# Reading an antibody interface with a PIN family protein

A histidine sits on a helix beside an isoleucine and a leucine, offering a binder a ring that can both pack and form hydrogen bonds. It belongs to our target, a putative toxin-antitoxin system toxin component of the PIN family from Ekhidna sp. The binder is an antibody Fv. Every structure and binding effect described here is predicted by computation, not measured.

Target sequence: MRVFTDTNFLLSALITDGFSQRVFEEILEQHEPVYSMRVRDELIRKLKTKFQVPNDRIHILLYRIKTYGLVADAEKVKYKLRDANDEIILATAISEKAEVIVTGDKDLLSMNDSISEIEILTPRQFWEKYHEP

Starting design: VH: EVQLVESGGGLVKPGGSLKLSCAASGFTFSEYWMSWVRQSPEKRLEWVAEVNLDGSRTYYPDTLTGRFTISRDNAKNTLYLEMTSLRSEDTAMYYCASSNYDVEYWGQGTLVTVSA VL: DIVMTQSPSSLAVSVGEKVTMSCRSSQSDLDDDLLPLFLAWFQQKPGQSPKMLIYWGSRLASGVPDRFTGSGSGTDFTLTISSVQAEDLAVYYCKQEGGSQTFGGGTKLEIK

Structure prediction before any mutation:
């Protein structure tokens, strides 16, 4: 399954030892993970400035997502959201034919019942629906 | 207006010590990683030191280990470089720079000359 | 240790000409897709401090004209000026920020 992951999911998965890390490993092993240039750029910026990760450590963390499909951001948006960044994320995931967005973003999650092009799930919801015991 | 103003350069004899300062204004100093970069008379640029946001971690090239110490005082918006055991090859223009990957401010530099 | 090699060491062109200069890293700690994220280009005009032109391999810094283009993959990187202006007289440096921060030796651009 083509699974789009956002910045905050990737931060949680890469920096913490918890449930998001387990979902991340499942996505890497069993699915086709993708993210956008916008997500990657935000990830690098937050690693440096918010989490104060030195450059050599950032290289190591990015290597863990080396197999991720990197896609260009969408030029057109279809759906209005409160945050224009979320509009671009949703449009990018749809245009790149992702089947699921895995996110904790409540604005994105609120769209799940309103659109048919893509599922928008929390890491917990994705795990419960698609993880095979 | 963003400004980084270096000071404390001058002439020093080999084996001597010098402490450089960089005064920052026009941006939120504590939100930026800070660096020192030097330029030799031959115009070669060399990274000298880097410090994180709160000063808790410092980074240096292996070639300068033990001689240079970077520090910062966020209450005074000031970056420092303490240099010891100076050598003639340390003669350079020393620049203060902010670095968060996508935003980089540079000062005008302060000249350090190490000569007998 | 990483060595950043820039070529040519100098060149002279007329206003309006296209300029291409290169930067090569001696090693890659990352694959071809990740290494450009740690590459920057700097411009140093005579008597001035360096100024960032390009970050993350291809992104324009604030206030930089779009005639400047950064590109590259693996260990090979290029800065292009599509139509040189008189104010582009400078030395251009690449910098790799991965692990150790390393500058290239520079390319001096002169205007005929």
């Amino acid at each position: 399954m083509r699974v789009f992951t956002d910045t905050n999911f990737l931060l949680s998965a890469l920096i913490t030892d918890g449930f998001s890390q387990r979902v991340f490993e499942e996505i890497l092993e069993q699915h086709e993970p993708v993210y956008s240039m916008r997500v990657r750029d935000e990830l690098i910026r937050k690693l440096k400035t918010k989490f104060q990760v030195p450059n050599d450590r950032i290289h190591i963390l990015l290597y863990r997502i080396k197999t991720y499909g990197l896609v260009a951001d969408a030029e057109k948006v279809k759906y209005k959201l409160r945050d224009a960044n979320d509009e671009i994320i949703l449009a990018t995931a749809i245009s790149e034919k992702a089947e699921v967005i895995v996110t904790g973003d409540k604005d994105l999650l609120s769209m799940n019942d309103s659109i048919s092009e893509i599922e928008i799930l929390t890491p917990r919801q994705f795990w419960e629906k698609y993880h095979e015991p | 207006e963003v400004q980084l103003v270096e000071s404390g350069g001058g002439l020093v004899k080999p084996g001597g010590s010098l402490k450089l300062s960089c005064a920052a204004s026009g941006f939120t100093f504590s939100e930026y990683w800070m660096s020192w970069v030097r330029q030799s008379p031959e115009k070669r640029l060399e990274w000298v030191a880097e410090v994180n946001l709160d000063g808790s971690r410092t980074y240096y090239p292996d070639t300068l280990t033990g001689r240079f110490t970077i520090s910062r005082d966020n209450a005074k918006n000031t970056l420092y470089l303490e240099m010891t055991s100076l050598r003639s090859e340390d003669t350079a223009m020393y620049y203060c720079a902010s670095s968060n990957y996508d935003v980089e401010y540079w000062g005008q530099g302060t000249l350090v000359t190490v000569s007998a | 240790d990483i060595v950043m090699t820039q070529s040519p060491s100098s060149l002279a062109v007329s206003v309006g000409e296209k300029v291409t200069m290169s930067c090569r890293s001696s090693q890659s700690d990352l694959d071809d897709d990740l290494l450009p994220l740690f590459l920057a280009w700097f411009q140093q005009k005579p008597g001035q401090s360096p100024k960032m032109l390009i970050y993350w391999g291809s992104r324009l810094a604030s206030g930089v004209p779009d005639r400047f283009t950064g590109s590259g993959s693996g260990t090979d990187f290029t800065l292009t000026i599509s139509s040189v202006q008189a104010e582009d007289l400078a030395v251009y440096y690449c910098k790799q920020e991965g692990g150790s921060q390393t500058f290239g030796g520079g390319t001096k651009l002169e205007i005929k």

The prefixes H: and L: mark the binder's heavy and light chains, each numbered sequentially, and residues without a prefix are the target's. Each variant is built on and compared with the reference, the best design so far, which at first is the starting design.

## 1. L:L34K/L:F38N

Both changes lie in CDR-L1, where L:L34 rests against L62 and L:F38 covers I58, H59 and L62. Predicted binding is reduced. The variant has no reliable pose, but polar side chains are plausibly a poor match for this largely hydrophobic patch.

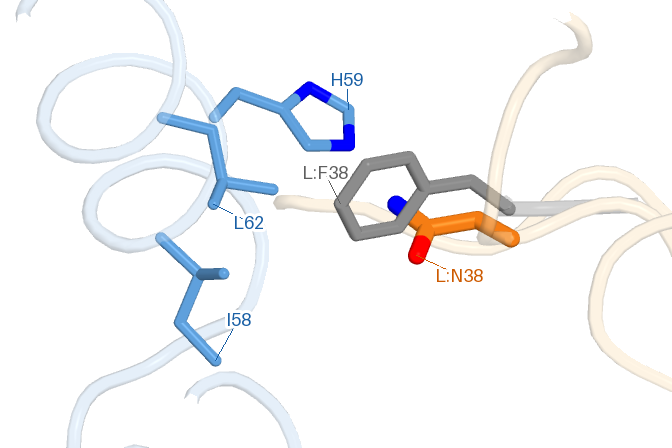
L:F38N is overlaid on the reference pose near I58, H59 and L62, with the old side chain gray, the new one orange and target residues blue. These views use one predicted model apiece and draw its polar contacts as dashes; the text goes by what most predictions agree on, which may be fewer bonds.

## 2. H:Y101M/L:G99N

In CDR-H3, H:Y101 lies against I44, K48, N55 and I58 and hydrogen-bonds to N55, while L:G99 in CDR-L3 grazes D56. The modelled interaction gets weaker, and the binder's placement is uncertain. Methionine has neither ring nor hydroxyl, a possible cause that cannot be separated from the loss of glycine.

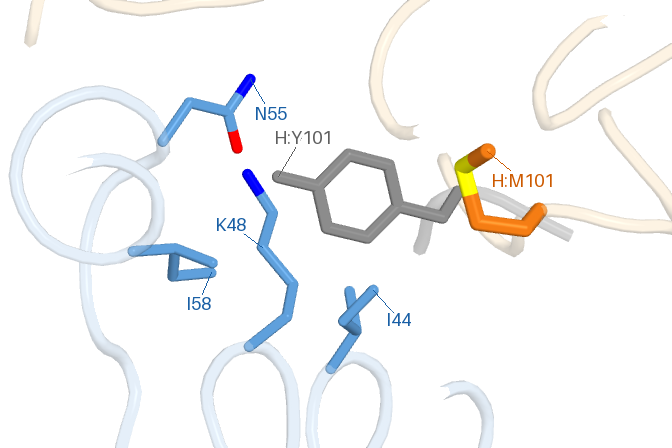
H:Y101M is overlaid on the reference pose among I44, K48, N55 and I58.

## 3. L:L30P/L:G98E

L:L30 in CDR-L1 leans on H59, which L:G98 in CDR-L3 only brushes. Predicted affinity rises sharply, and this variant becomes the reference.

L:P30 makes no lasting target contact. L:E98, however, lies against D56 and H59, hydrogen-bonds to H59 and forms a backbone-to-backbone hydrogen bond with D56. Nearby, L:D32 gains a hydrogen bond to H59, L:L34 also reaches that histidine, and L:F38 exchanges L62 for N55. The likely benefit is a fuller enclosure of H59, whose ring can donate hydrogen bonds to acidic side chains. Proline may help by shaping CDR-L1, so the credit belongs to the pair.

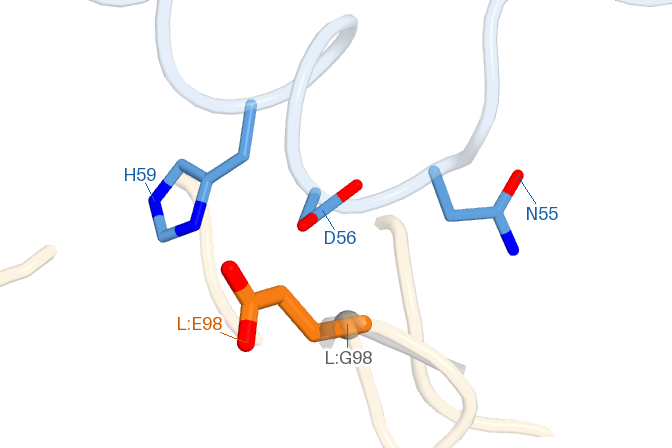
L:G98E is shown beside N55, D56 and H59.

## 4. L:D31Y/L:G99S

In the new reference, L:D31 of CDR-L1 only skims K66, its salt-bridge partner at the start, and L:G99 skims D56. The modelled interface deteriorates greatly, leaving no dependable pose. Such faint contacts do not explain so large a loss.

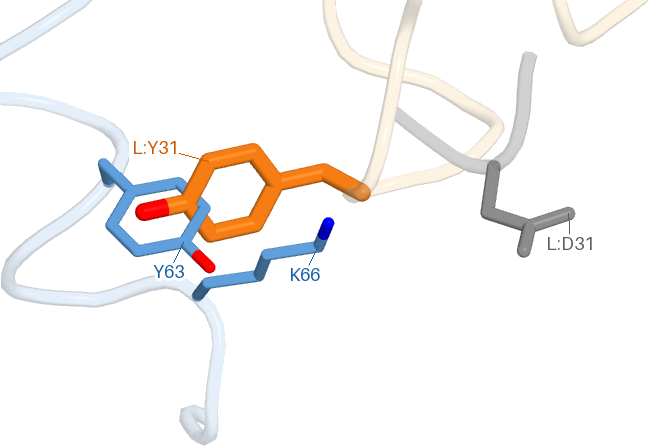
L:D31Y is overlaid on the reference pose near Y63 and K66.

## 5. H:W33Q/H:Y101R

H:W33 in CDR-H1 spreads across K48, Q52, V53 and P54 and hydrogen-bonds to the K48 backbone. H:Y101 contacts I44, K48 and N55. Predicted binding is greatly reduced, and no clear pose emerges. Removing both aromatic rings probably strips away packing around K48, while arginine would bring positive charge close to that lysine.

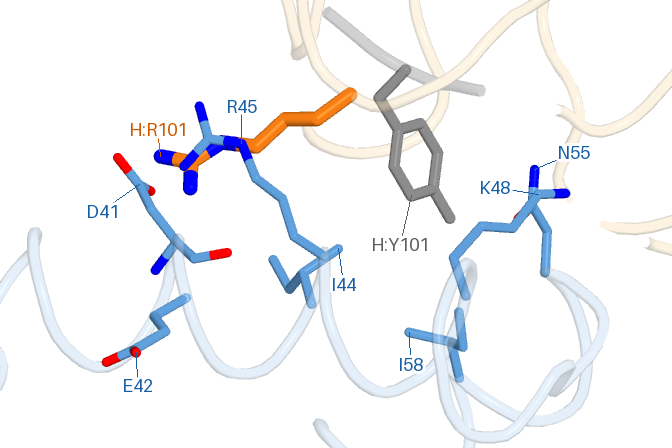
H:Y101R is overlaid on the reference pose near I44, R45, K48 and N55.

## 6. H:Y101H/L:R59W

H:Y101 hydrogen-bonds to N55, and L:R59 in CDR-L2 forms a salt bridge with D41 despite lying near the positive R40. Predicted affinity falls steeply.

H:H101 keeps only a glancing contact with N55. L:W59 rests on D41 without pairing with its charge, and L:W56 loses its packing against R45. Histidine seems too short to fill the tyrosine's place, and any relief from repulsion by R40 apparently fails to offset the losses.

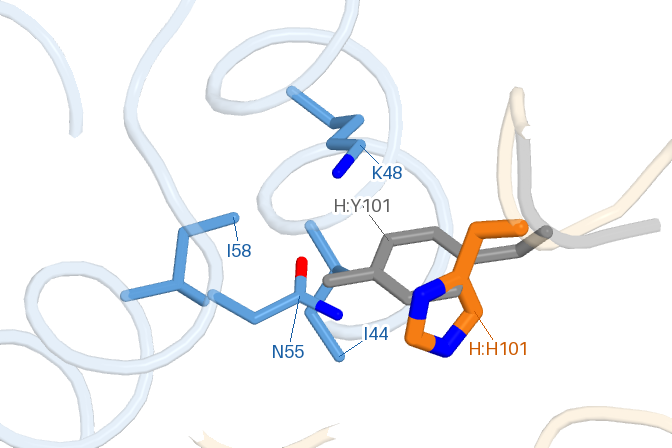
H:Y101H is shown among I44, K48, N55 and I58.

## 7. L:F38H/L:G99Y

L:F38 now sits against N55, I58 and H59, with L:G99 at the edge of D56. This pair is predicted to impair binding severely. Without a trustworthy pose, we can only infer that a polar ring suits I58 less well, or that tyrosine crowds CDR-L3.

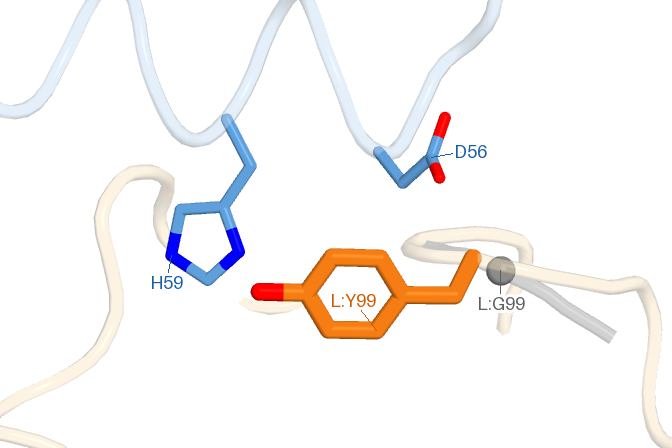
L:G99Y is overlaid on the reference pose beside D56 and H59.

## 8. H:E50K/L:L37F

H:E50 in CDR-H2 forms a salt bridge with K48, and L:L37 in CDR-L1 contacts R40 and I44. The modelled interaction gets much weaker, and the new contacts are uncertain. Reversing the charge would set lysine against lysine, while phenylalanine may be too bulky for the leucine's place.

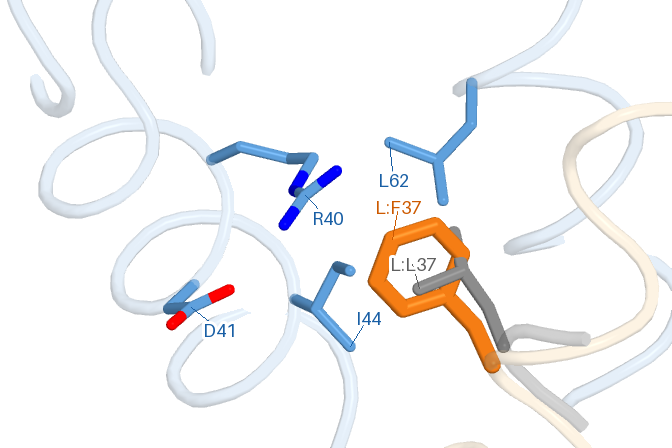
L:L37F is shown with R40, D41, I44 and L62.

## 9. H:N52E/L:R59W

H:N52 in CDR-H2 touches and hydrogen-bonds to Q52, while L:R59 pairs with D41. Predicted binding is strongly reduced, with no settled pose. Glutamate cannot donate a hydrogen bond as asparagine can, and tryptophan cannot form a salt bridge, so either change could be responsible.

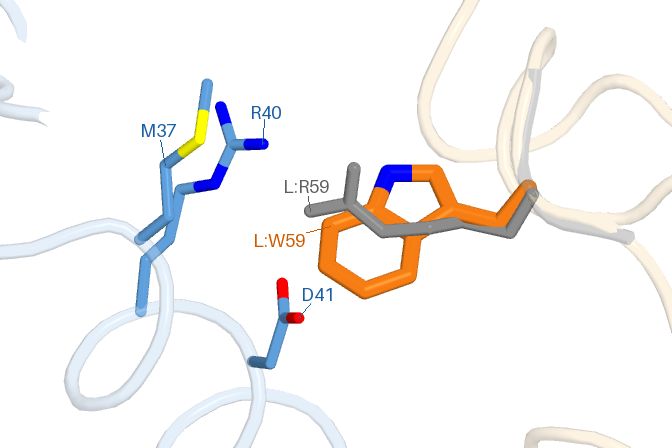
L:R59W is overlaid on the reference pose near M37, R40 and D41.

## 10. L:G99S/L:S100P

Of these CDR-L3 neighbours, L:G99 brushes D56 and L:S100 has no consistent target contact. Predicted binding is improved, and both changes pass into the reference.

L:S99 still only brushes D56, L:P100 makes no steady contact, and L:E98 loses its backbone hydrogen bond to D56. The contacts therefore do not explain the gain. Removing glycine and adding proline both restrict a backbone, so a stiffer loop is one possibility. L:G99S also appears in variant 4, which casts suspicion on L:D31Y there without proving it the cause.

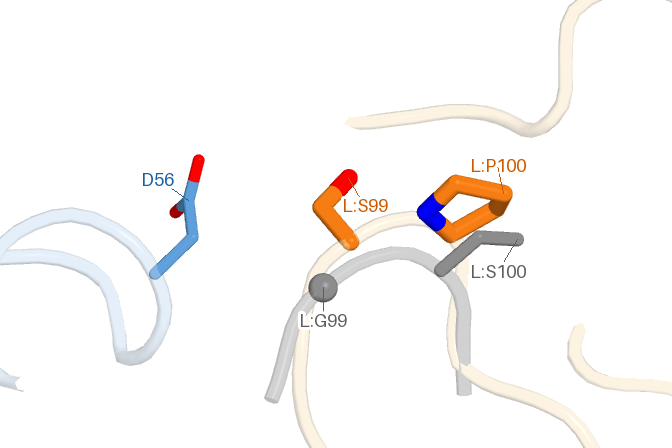
L:G99S/L:S100P is shown beside D56.

## 11. H:Y101R/L:D32L

H:Y101 still spans I44, K48 and N55, and L:D32 in CDR-L1 hydrogen-bonds to H59. Predicted affinity falls far below that of the reference. No reliable pose is available, but leucine's side chain cannot keep the bond to H59, and arginine may be repelled by R45 and K48.

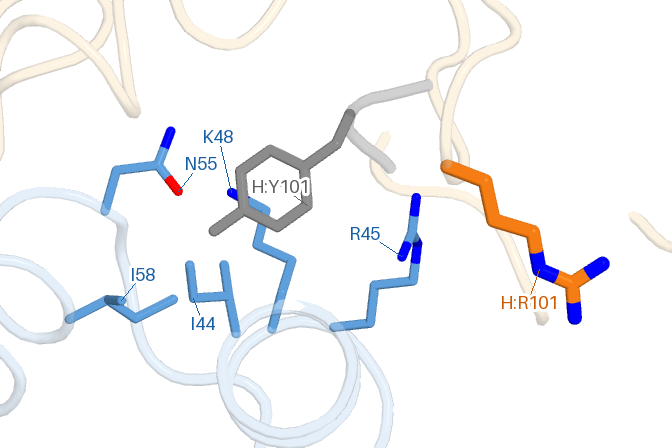
H:Y101R is overlaid on the reference pose among I44, R45, K48, N55 and I58.

## 12. H:Y101A/L:F38Y

The original rings both touch N55, with H:Y101 also on I44 and K48, and L:F38 on I58 and H59. The modelled interface deteriorates badly, and the binder cannot be placed with confidence. Alanine probably leaves a gap, which could mask whether the added hydroxyl of L:Y38 is tolerated.

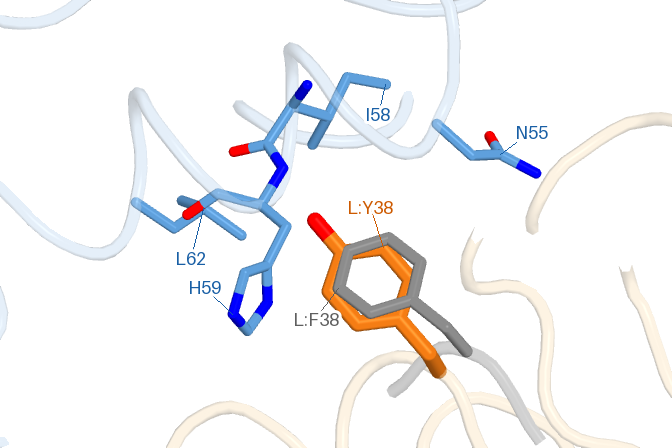
L:F38Y is shown with N55, I58, H59 and L62.

## 13. H:E50D/L:F38W

H:E50 makes only marginal contact with K48 in this reference, whereas L:F38 nestles against N55, I58 and H59. Both changes preserve chemical class, yet predicted binding is greatly reduced. The pose is unresolved. Tryptophan may overfill the phenylalanine's space, though a cost from the shorter acid cannot be excluded.

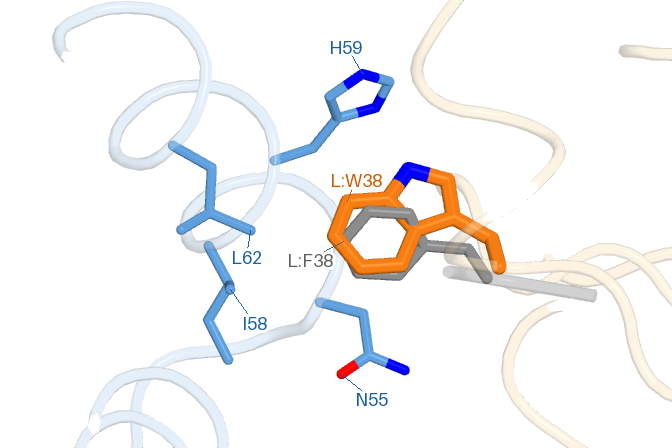
L:F38W is overlaid on the reference pose near N55, I58, H59 and L62.

## 14. H:Y101L/L:Y55W

H:Y101 reaches across I44 and K48 to bond with N55, and the framework residue L:Y55 just reaches R45. The modelled interaction gets far weaker.

H:L101 lies against R45 and K48, giving up I44 and N55. L:W55 has no stable contact, and its neighbour L:W56 no longer rests on R45. Hydrophobic bulk alone seems a poor substitute for tyrosine's reach and hydroxyl, although the framework change may contribute too.

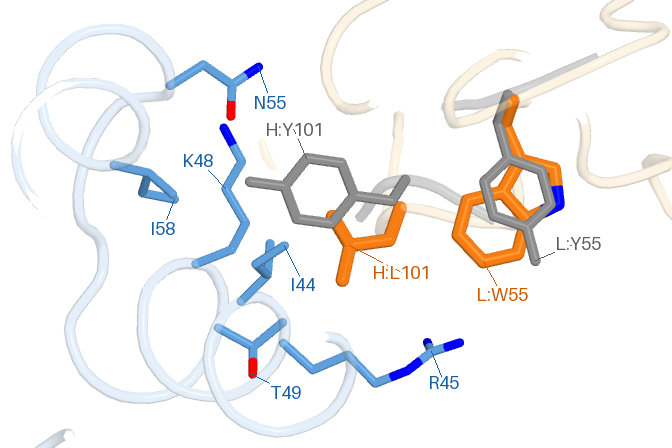
H:Y101L/L:Y55W is shown with I44, R45, K48, T49, N55 and I58.

## 15. H:D102E/L:D32N

H:D102 in CDR-H3 forms a salt bridge with R45, and L:D32 hydrogen-bonds to H59. Together these changes are predicted to impair binding heavily, and they yield no convincing pose. One lengthens an acid and the other neutralizes one, suggesting that exact reach or charge matters in at least one of these places.

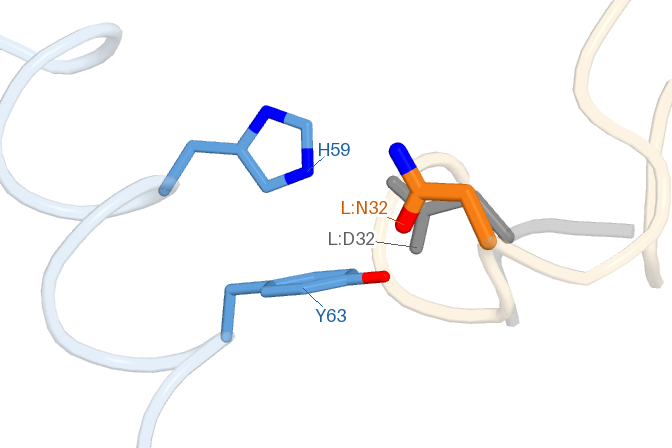
L:D32N is shown near H59 and Y63.

## 16. H:L53I/L:Y55L

H:L53 in CDR-H2 touches T49 and Q52 and hydrogen-bonds to Q52 through its backbone, while L:Y55 grazes R45. Predicted affinity falls sharply.

H:I53 preserves the leucine's contacts, and L:L55 makes no steady ones. The notable difference is at the unchanged H:Y101, which leaves K48 and N55 to contact and hydrogen-bond with D41. L:R59 also ends up near the like-charged R45. Perhaps L:Y55 normally helps position CDR-H3, though this pair does not isolate that role.

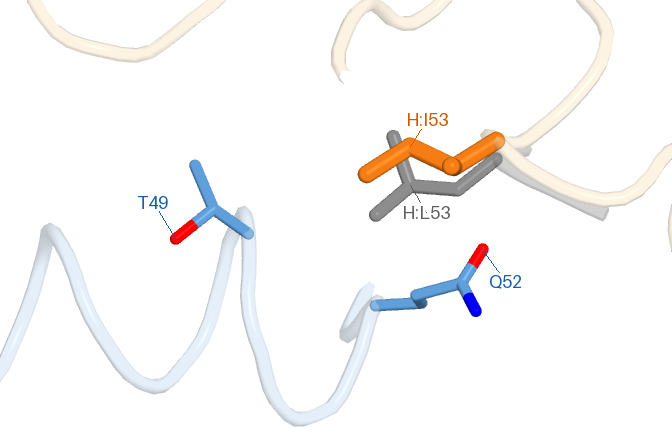
H:L53I is shown beside T49 and Q52.

## 17. H:Y101T/L:S99E

H:Y101 contacts I44, K48 and N55, and L:S99 lightly touches D56. Predicted binding is reduced by a wide margin, with the pose left in doubt. Threonine retains a hydroxyl but probably cannot carry it as far as N55, and glutamate may be repelled by D56.

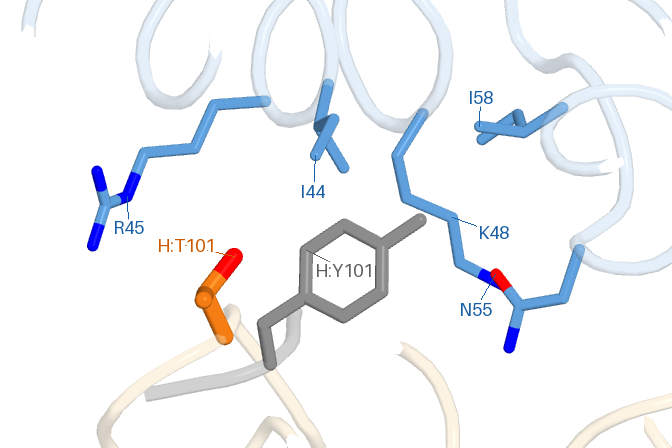
H:Y101T is overlaid on the reference pose among I44, R45, K48, N55 and I58.

## The resulting design

Variant 10 is the best overall. It carries L:L30P/L:G98E/L:G99S/L:S100P, its interface is modelled with confidence, and its predicted binding is greatly improved over the start.

Final design: VH: EVQLVESGGGLVKPGGSLKLSCAASGFTFSEYWMSWVRQSPEKRLEWVAEVNLDGSRTYYPDTLTGRFTISRDNAKNTLYLEMTSLRSEDTAMYYCASSNYDVEYWGQGTLVTVSA VL: DIVMTQSPSSLAVSVGEKVTMSCRSSQSDPDDDLLPLFLAWFQQKPGQSPKMLIYWGSRLASGVPDRFTGSGSGTDFTLTISSVQAEDLAVYYCKQEESPQTFGGGTKLEIK

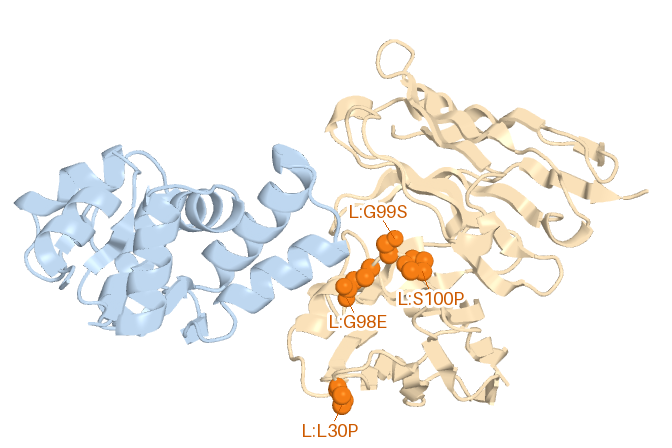
The whole final complex shows the target in pale blue and the binder in pale orange, with side chains that differ from the start as orange spheres.

## What this target wants from a binder

The predictions favor surrounding H59 with acidic hydrogen-bond partners, L:D32 and L:E98, and with hydrophobic packing from L:L34, L:L35 and L:F38. This arrangement comes with prolines at L:30 and L:100, which may act through loop shape.

Elsewhere they favor aromatic rings: H:W33 across K48, Q52, V53 and P54, H:Y101 linking I44 and K48 to N55, and L:W56 against D41, I44 and R45. Opposite charges pair H:D102 with R45 and L:R59 with D41, the amide of H:N52 meets Q52, and the leucines H:L53 and L:L37 add packing.

The predictions disfavor every variant that replaces H:Y101 or L:F38, even with another aromatic residue, as well as those that put positive charge near K48, remove the salt bridge to D41 or replace L:Y55. Because all changes come in pairs, these preferences remain inferences for any single position.